Our target is a VOC domain-containing protein, or possibly one domain of it: MITRFSGKEFEPPMDLKLELIMLPVSDVDRAKDFYAAAGFRVDLDKAVSQTWRAVHLTPPGSETSIMFGTGITAAVPGSVQGLYLIVSDIERAHAELVGRGVAVSEIFHDGGGVFYHGHEDGEVTHHAGGQERKPAPHPDRADYGSYATFSDPDGNGWVLQEVKERAPGR

Our starting design is a minibinder of 77 residues: MAERLREIRREMAGLSPEEREAFLDRLLFIVELPGEVENVEGLTPLERYAYDIKDPEDARIFKIELVRIFIRLRREQ

The site lies mostly on the target's strands, with help from nearby loops. It offers nonpolar side chains, including Met22, Leu44, Val48, Trp52, Met67 and Ile72, and charged ones, including Glu19, Arg41, Asp43 and Lys46. The binder meets it with its second and fourth helices.

Every structure and every effect on binding here is a computer prediction, not a measurement. Each trial mutates the running best design, which we call the parent.

## Trial 1: R75Q

We begin on helix 4 with R75Q. The binder's Arg75 forms a salt bridge with the target's Asp43 and a hydrogen bond with Thr58, while lying near the positive Arg41.

Computed binding is essentially unchanged, so the parent stays. Glutamine only grazes the target's Arg41 and Asp43. Perhaps removing the charge gives up an attraction and a repulsion that roughly cancel.

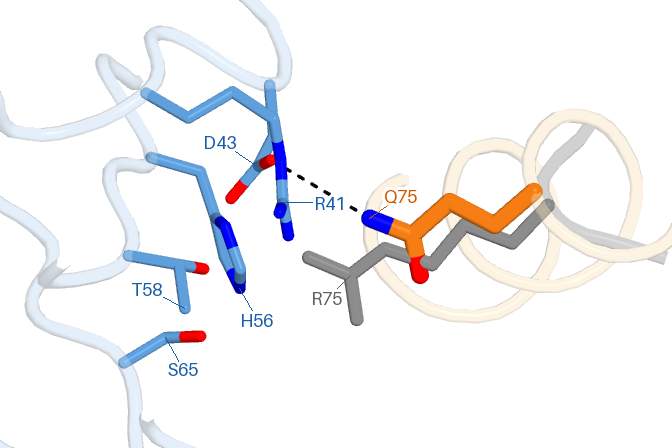
R75Q beside the target's Arg41, Asp43 and Thr58, with the old side chain gray, the new one orange and target residues blue. In every panel, a dashed line is a polar contact in that particular model; the description keeps to bonds found in a majority of the models.

## Trial 2: L28P

On helix 2, L28P replaces a leucine that rests against the target's Lys46, Val48 and Trp52.

Predicted affinity is lower, and we keep the leucine. The mutant cannot be placed reliably on the target, so we have no new contacts to read. Proline lacks a backbone NH and disrupts helices, so it may disturb both the helix and the nonpolar packing.

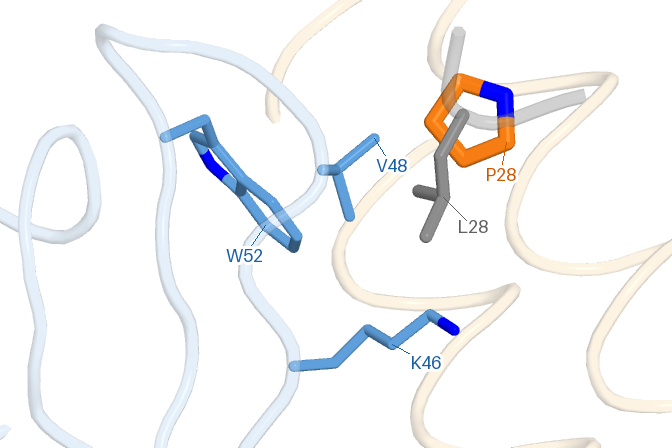
L28P with the target's Lys46, Val48 and Trp52.

## Trial 3: V67W

Back on helix 4, we try V67W. The binder's Val67 sits against the target's Leu44 and Trp52.

This design ranks far lower and is dropped. Its binding arrangement is uncertain. Tryptophan is much bulkier than valine, and the likely trouble is a lack of room between the helix and the target's strands.

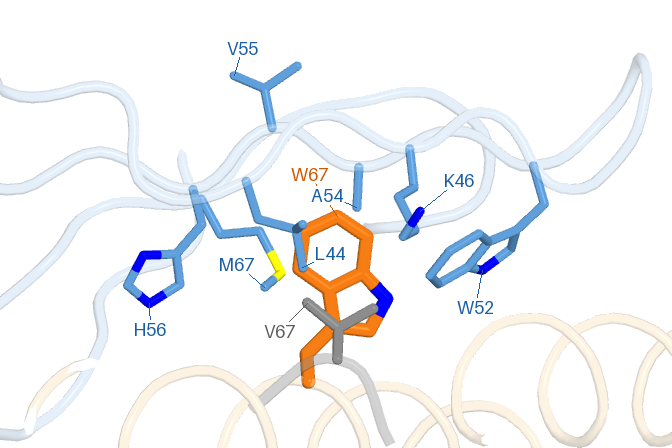
V67W among target residues including Leu44, Trp52, His56 and Met67.

## Trial 4: K63D

K63D reverses a charge on helix 4, where the binder's Lys63 leans on the target's Trp52.

The mutation is predicted to be harmless, but brings no gain and is not kept. Aspartate still touches Trp52. Elsewhere, the binder's Leu33 reaches the target's Val48, and its Glu32 loses a hydrogen bond to Thr51. The positive charge at position 63 appears dispensable.

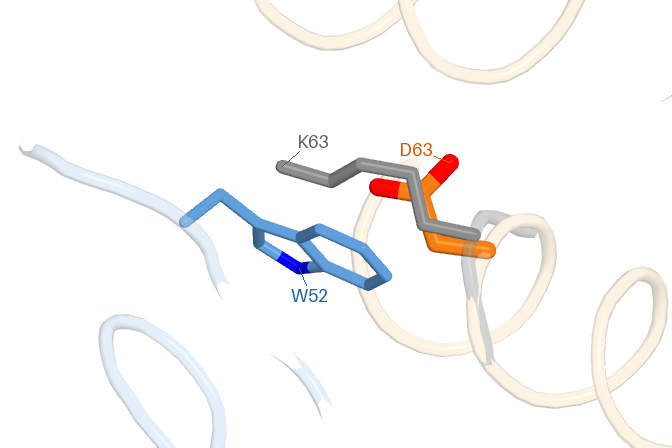
K63D next to the target's Trp52.

## Trial 5: L28G

With L28G we return to the binder's leucine that contacts the target's Lys46, Val48 and Trp52.

Computed binding goes down, and the parent stands. Again, no dependable complex emerges. Glycine offers no side chain and makes a helix more flexible. Like proline, it may cost both packing and helical stability, and we cannot separate the two.

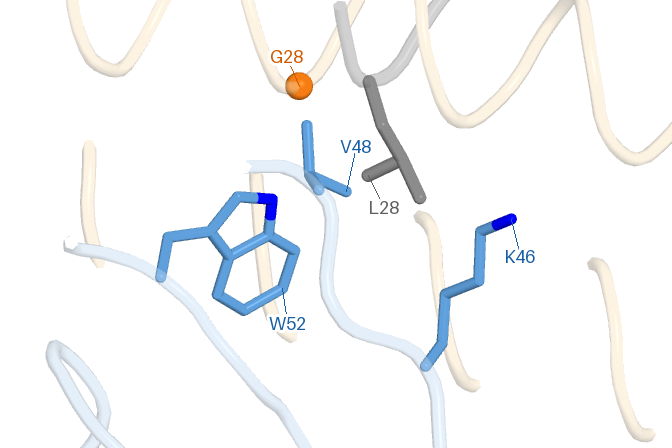
L28G with the target's Lys46, Val48 and Trp52.

## Trial 6: K63M and F70N

Now we pair K63M with F70N on helix 4. The binder's Lys63 touches the target's Trp52, and its Phe70 touches Leu44.

The pair is predicted to be tolerated, with no advantage, so neither is carried forward. Methionine keeps the Trp52 contact, asparagine only brushes Leu44, and the binder's Arg74 comes near the target's positive Lys46. Both positions may be permissive, although opposing effects could be cancelling.

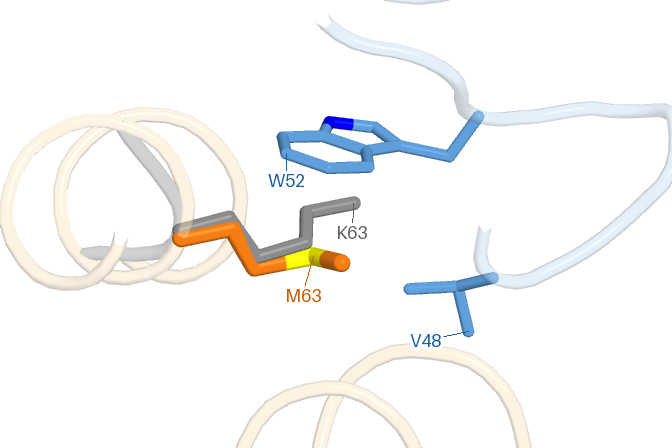
K63M with the target's Val48 and Trp52.

## Trial 7: R60L

R60L changes a helix 4 arginine that donates a hydrogen bond to the backbone of the target's Ile72.

The design ranks about level with the parent, which we retain. Leucine contacts the target's Trp52 instead, while the binder's Leu28 loses touch with that ring. The hydrogen bond seems replaceable, with the new nonpolar contact perhaps just covering the losses.

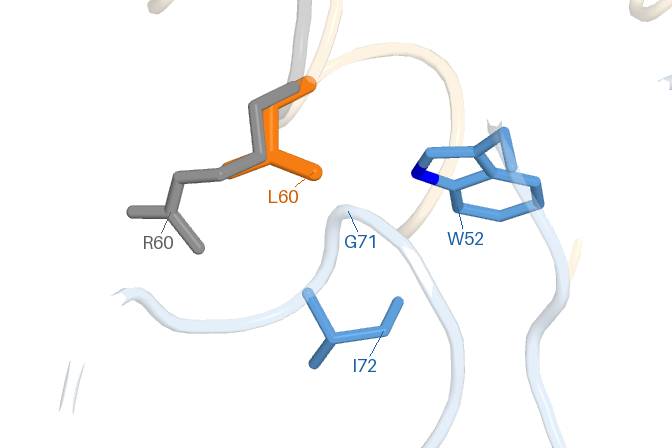
R60L near the target's Trp52, Gly71 and Ile72.

## Trial 8: E21A and L28F

Here helix 2 receives E21A and L28F. The binder's Glu21 forms a salt bridge with the target's Lys46, and its Leu28 lies against Lys46, Val48 and Trp52.

Together they are predicted to be harmful, and both are discarded. The binder's placement becomes doubtful. Alanine cannot form the salt bridge, and phenylalanine may fit poorly where leucine sat, but either or both could be responsible.

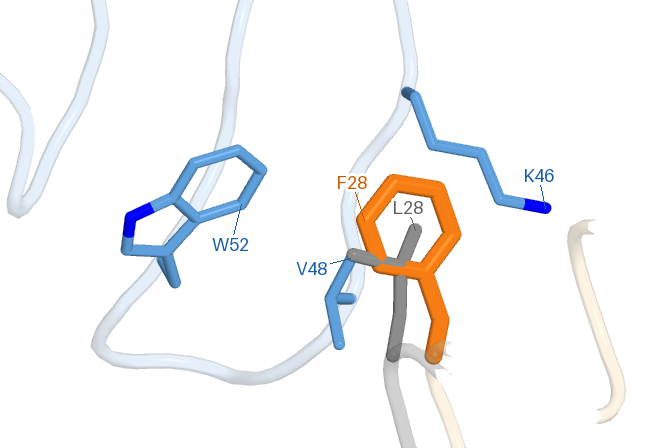
L28F with the target's Lys46, Val48 and Trp52.

## Trial 9: V67I and R68V

V67I and R68V alter neighbors on helix 4. The binder's Val67 contacts the target's Leu44 and Trp52, while its Arg68 forms a salt bridge with Glu19 and touches Leu20.

Predicted affinity is higher, and this double mutant becomes the parent. Isoleucine keeps valine's contacts and also reaches the target's Met67. Val68 rests against Glu19 without a salt bridge. On helix 2, Glu32 now nestles against the target's Ser49 but loses its hydrogen bond to Thr51, and Leu28 slips off Trp52.

One extra carbon at position 67 may fill a space that tryptophan would overcrowd. Still, neither mutation is tested alone, so the credit belongs to the pair.

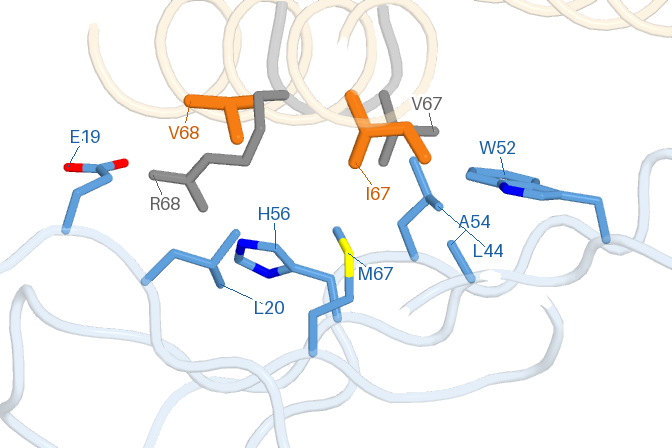
V67I and R68V with target residues including Glu19, Leu44, Trp52 and Met67.

## Trial 10: F70Y

F70Y adds a hydroxyl to the binder's Phe70, whose ring meets the target's Leu44.

The mutation is predicted to be damaging, so phenylalanine stays. Tyrosine still meets Leu44, and the contacts do not explain the drop. Polarity alone is a weak explanation, because the smaller, polar asparagine was tolerated here, albeit alongside K63M in an earlier parent.

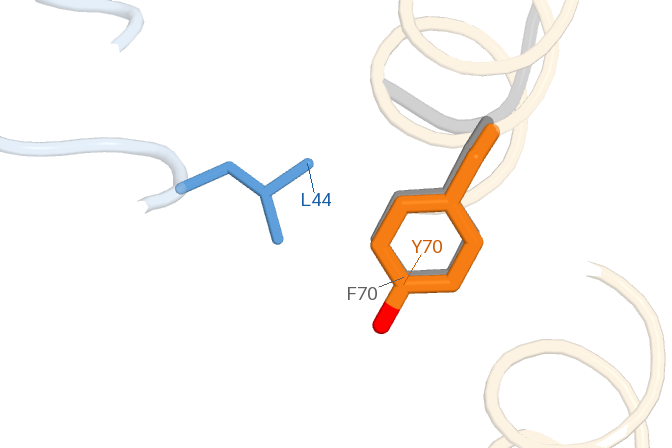
F70Y against the target's Leu44.

## Trial 11: R60F

Next comes R60F, at the binder's arginine that hydrogen-bonds to the backbone of the target's Ile72.

Computed binding goes up, giving us a new parent. Phenylalanine trades the hydrogen bond for direct packing against Ile72. A broad nonpolar ring plausibly covers this loop residue better than leucine, which contacted Trp52 instead and brought no gain.

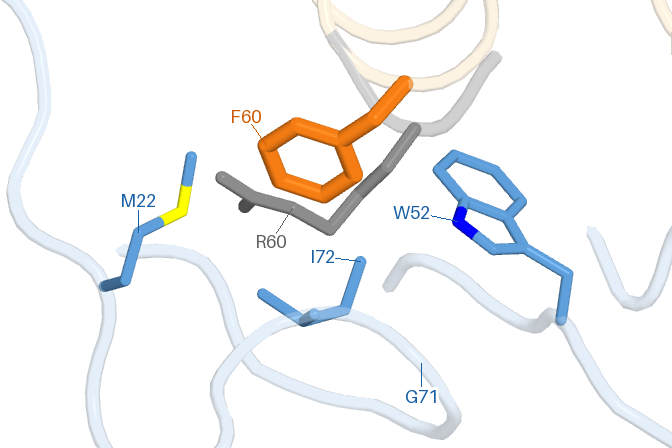
R60F with the target's Met22, Trp52, Gly71 and Ile72.

## Trial 12: R10E

R10E reverses a charge on helix 1, where the binder's Arg10 makes no consistent contact with the target.

Predicted affinity holds steady, and the mutation is left behind. Glutamate also stays clear of the target, though the binder's Glu32 loses a contact with the target's Trp52. Position 10 is probably too remote for its charge to matter much.

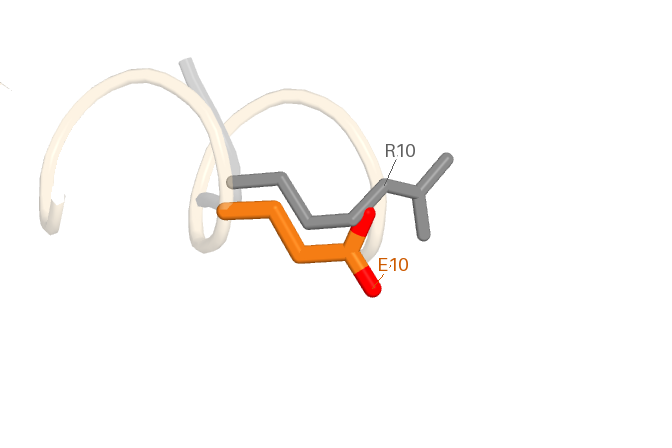
R10E, with no target residue near enough to be drawn.

## Trial 13: F60Y and I64T

On helix 4 we combine F60Y and I64T. The binder's Phe60 lies against the target's Ile72, and its Ile64 contacts Met22, Trp52 and Met67.

The combination ranks lower, so the parent is unchanged. Tyrosine keeps the Ile72 packing and adds a hydrogen bond to that residue's backbone, while threonine retains only a glancing contact with Met22. Lost nonpolar packing at position 64 is the likelier cause, though this trial cannot isolate it.

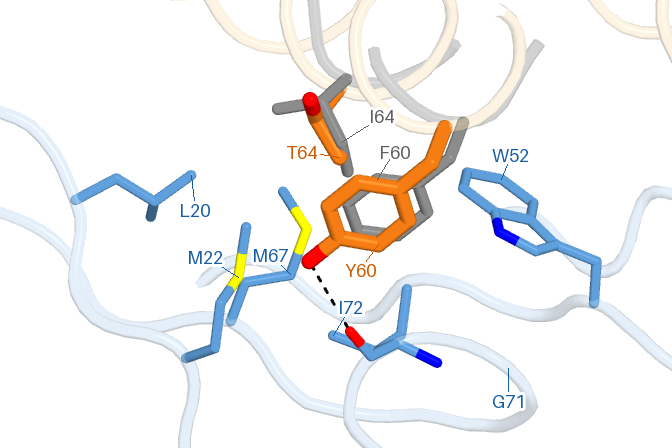
F60Y and I64T with target residues including Met22, Trp52, Met67 and Ile72.

## Trial 14: L73V

L73V shortens the binder's Leu73, a helix 4 residue with no lasting target contact.

The mutation is predicted to be advantageous, and it joins the parent. Valine does not engage the target either. Elsewhere, the binder's Leu33 gains contact with the target's Ser49, and its Arg75 loses a hydrogen bond to Ser65. The helices might settle differently, but these contacts do not clearly explain the gain.

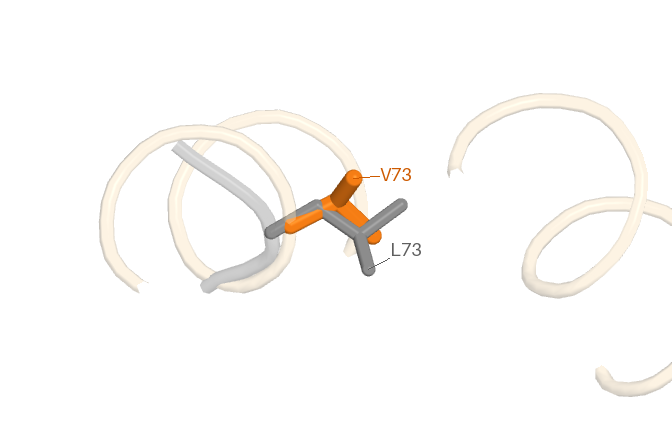
L73V, with no target residue close enough to appear.

## Trial 15: D25Q

On helix 2, D25Q replaces an aspartate that forms a salt bridge with the target's Lys46.

Computed binding goes down sharply, and we keep the aspartate. Glutamine only skims the target's Lys46, Ala47 and Val48, and the binder's Glu32 loses its packing against Ser49. A longer, neutral side chain cannot reproduce the charge pair, which probably helps hold helix 2 in place.

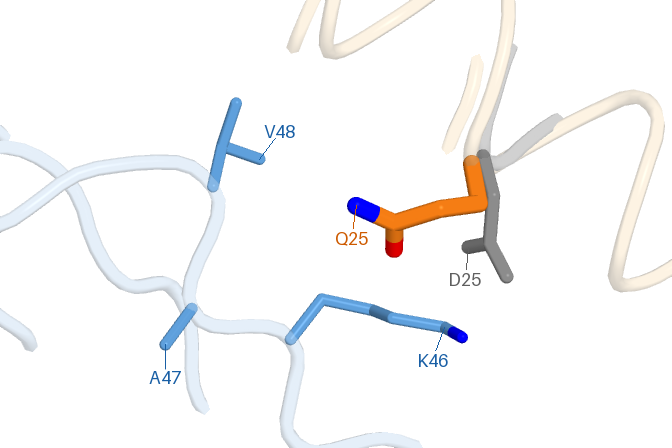
D25Q beside the target's Lys46, Ala47 and Val48.

## Trial 16: R75K

R75K keeps the positive charge of the binder's Arg75, which pairs with the target's Asp43, hydrogen-bonds to Thr58 and sits near Arg41.

The swap is predicted to be harmless, without improving on the parent, and is not adopted. Lysine makes no stable target contact. Together with the glutamine result, this suggests that arginine's interactions here add little overall.

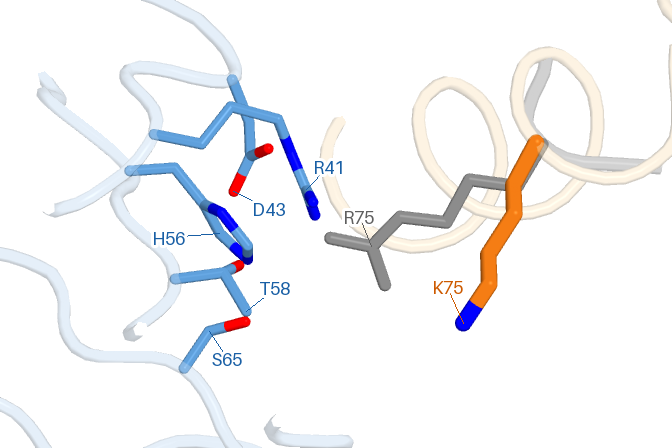
R75K with target residues including Arg41, Asp43 and Thr58.

## The resulting design

The best design overall comes from trial 14 and carries R60F, V67I, R68V and L73V: MAERLREIRREMAGLSPEEREAFLDRLLFIVELPGEVENVEGLTPLERYAYDIKDPEDAFIFKIELIVIFIRVRREQ

It ranks far higher than the starting design, and its interface is predicted with confidence. The target's Glu19, once paired with Arg68, now forms a salt bridge with the binder's Arg72.

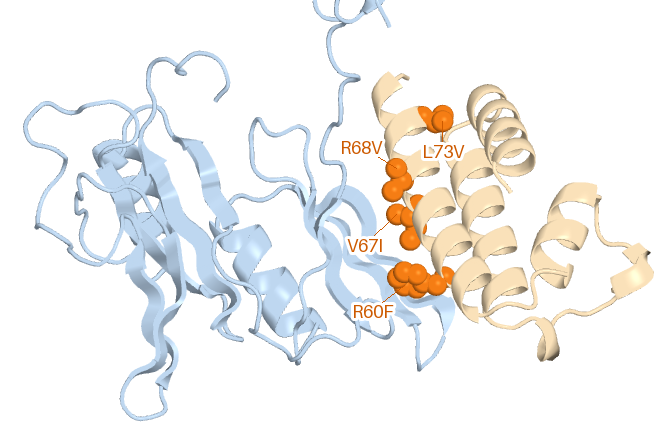
The whole final complex, with the target pale blue, the binder pale orange and side chains that differ from the start as orange spheres.

## What this target wants

On helix 4, the predictions favor nonpolar side chains of a suitable size. These are phenylalanine at position 60 against the target's Ile72, and isoleucines at 64 and 67 over its Met22, Leu44, Trp52 and Met67. The evidence for both isoleucines comes from paired mutations, as does that for valine at 68. Valine at 73 is also favored, for unclear reasons.

On helix 2, they favor negative charge facing the target's Lys46, most clearly aspartate at 25, with Glu21 as an additional partner never tested alone. Leucine at 28 supplies packing against the target's Lys46 and Val48.

The binder's positions 10, 63 and 75 look flexible, so a visible salt bridge is not always a valuable one. The predictions argue against tryptophan at 67, tyrosine at 70, proline or glycine at 28, and giving up the charge at 25.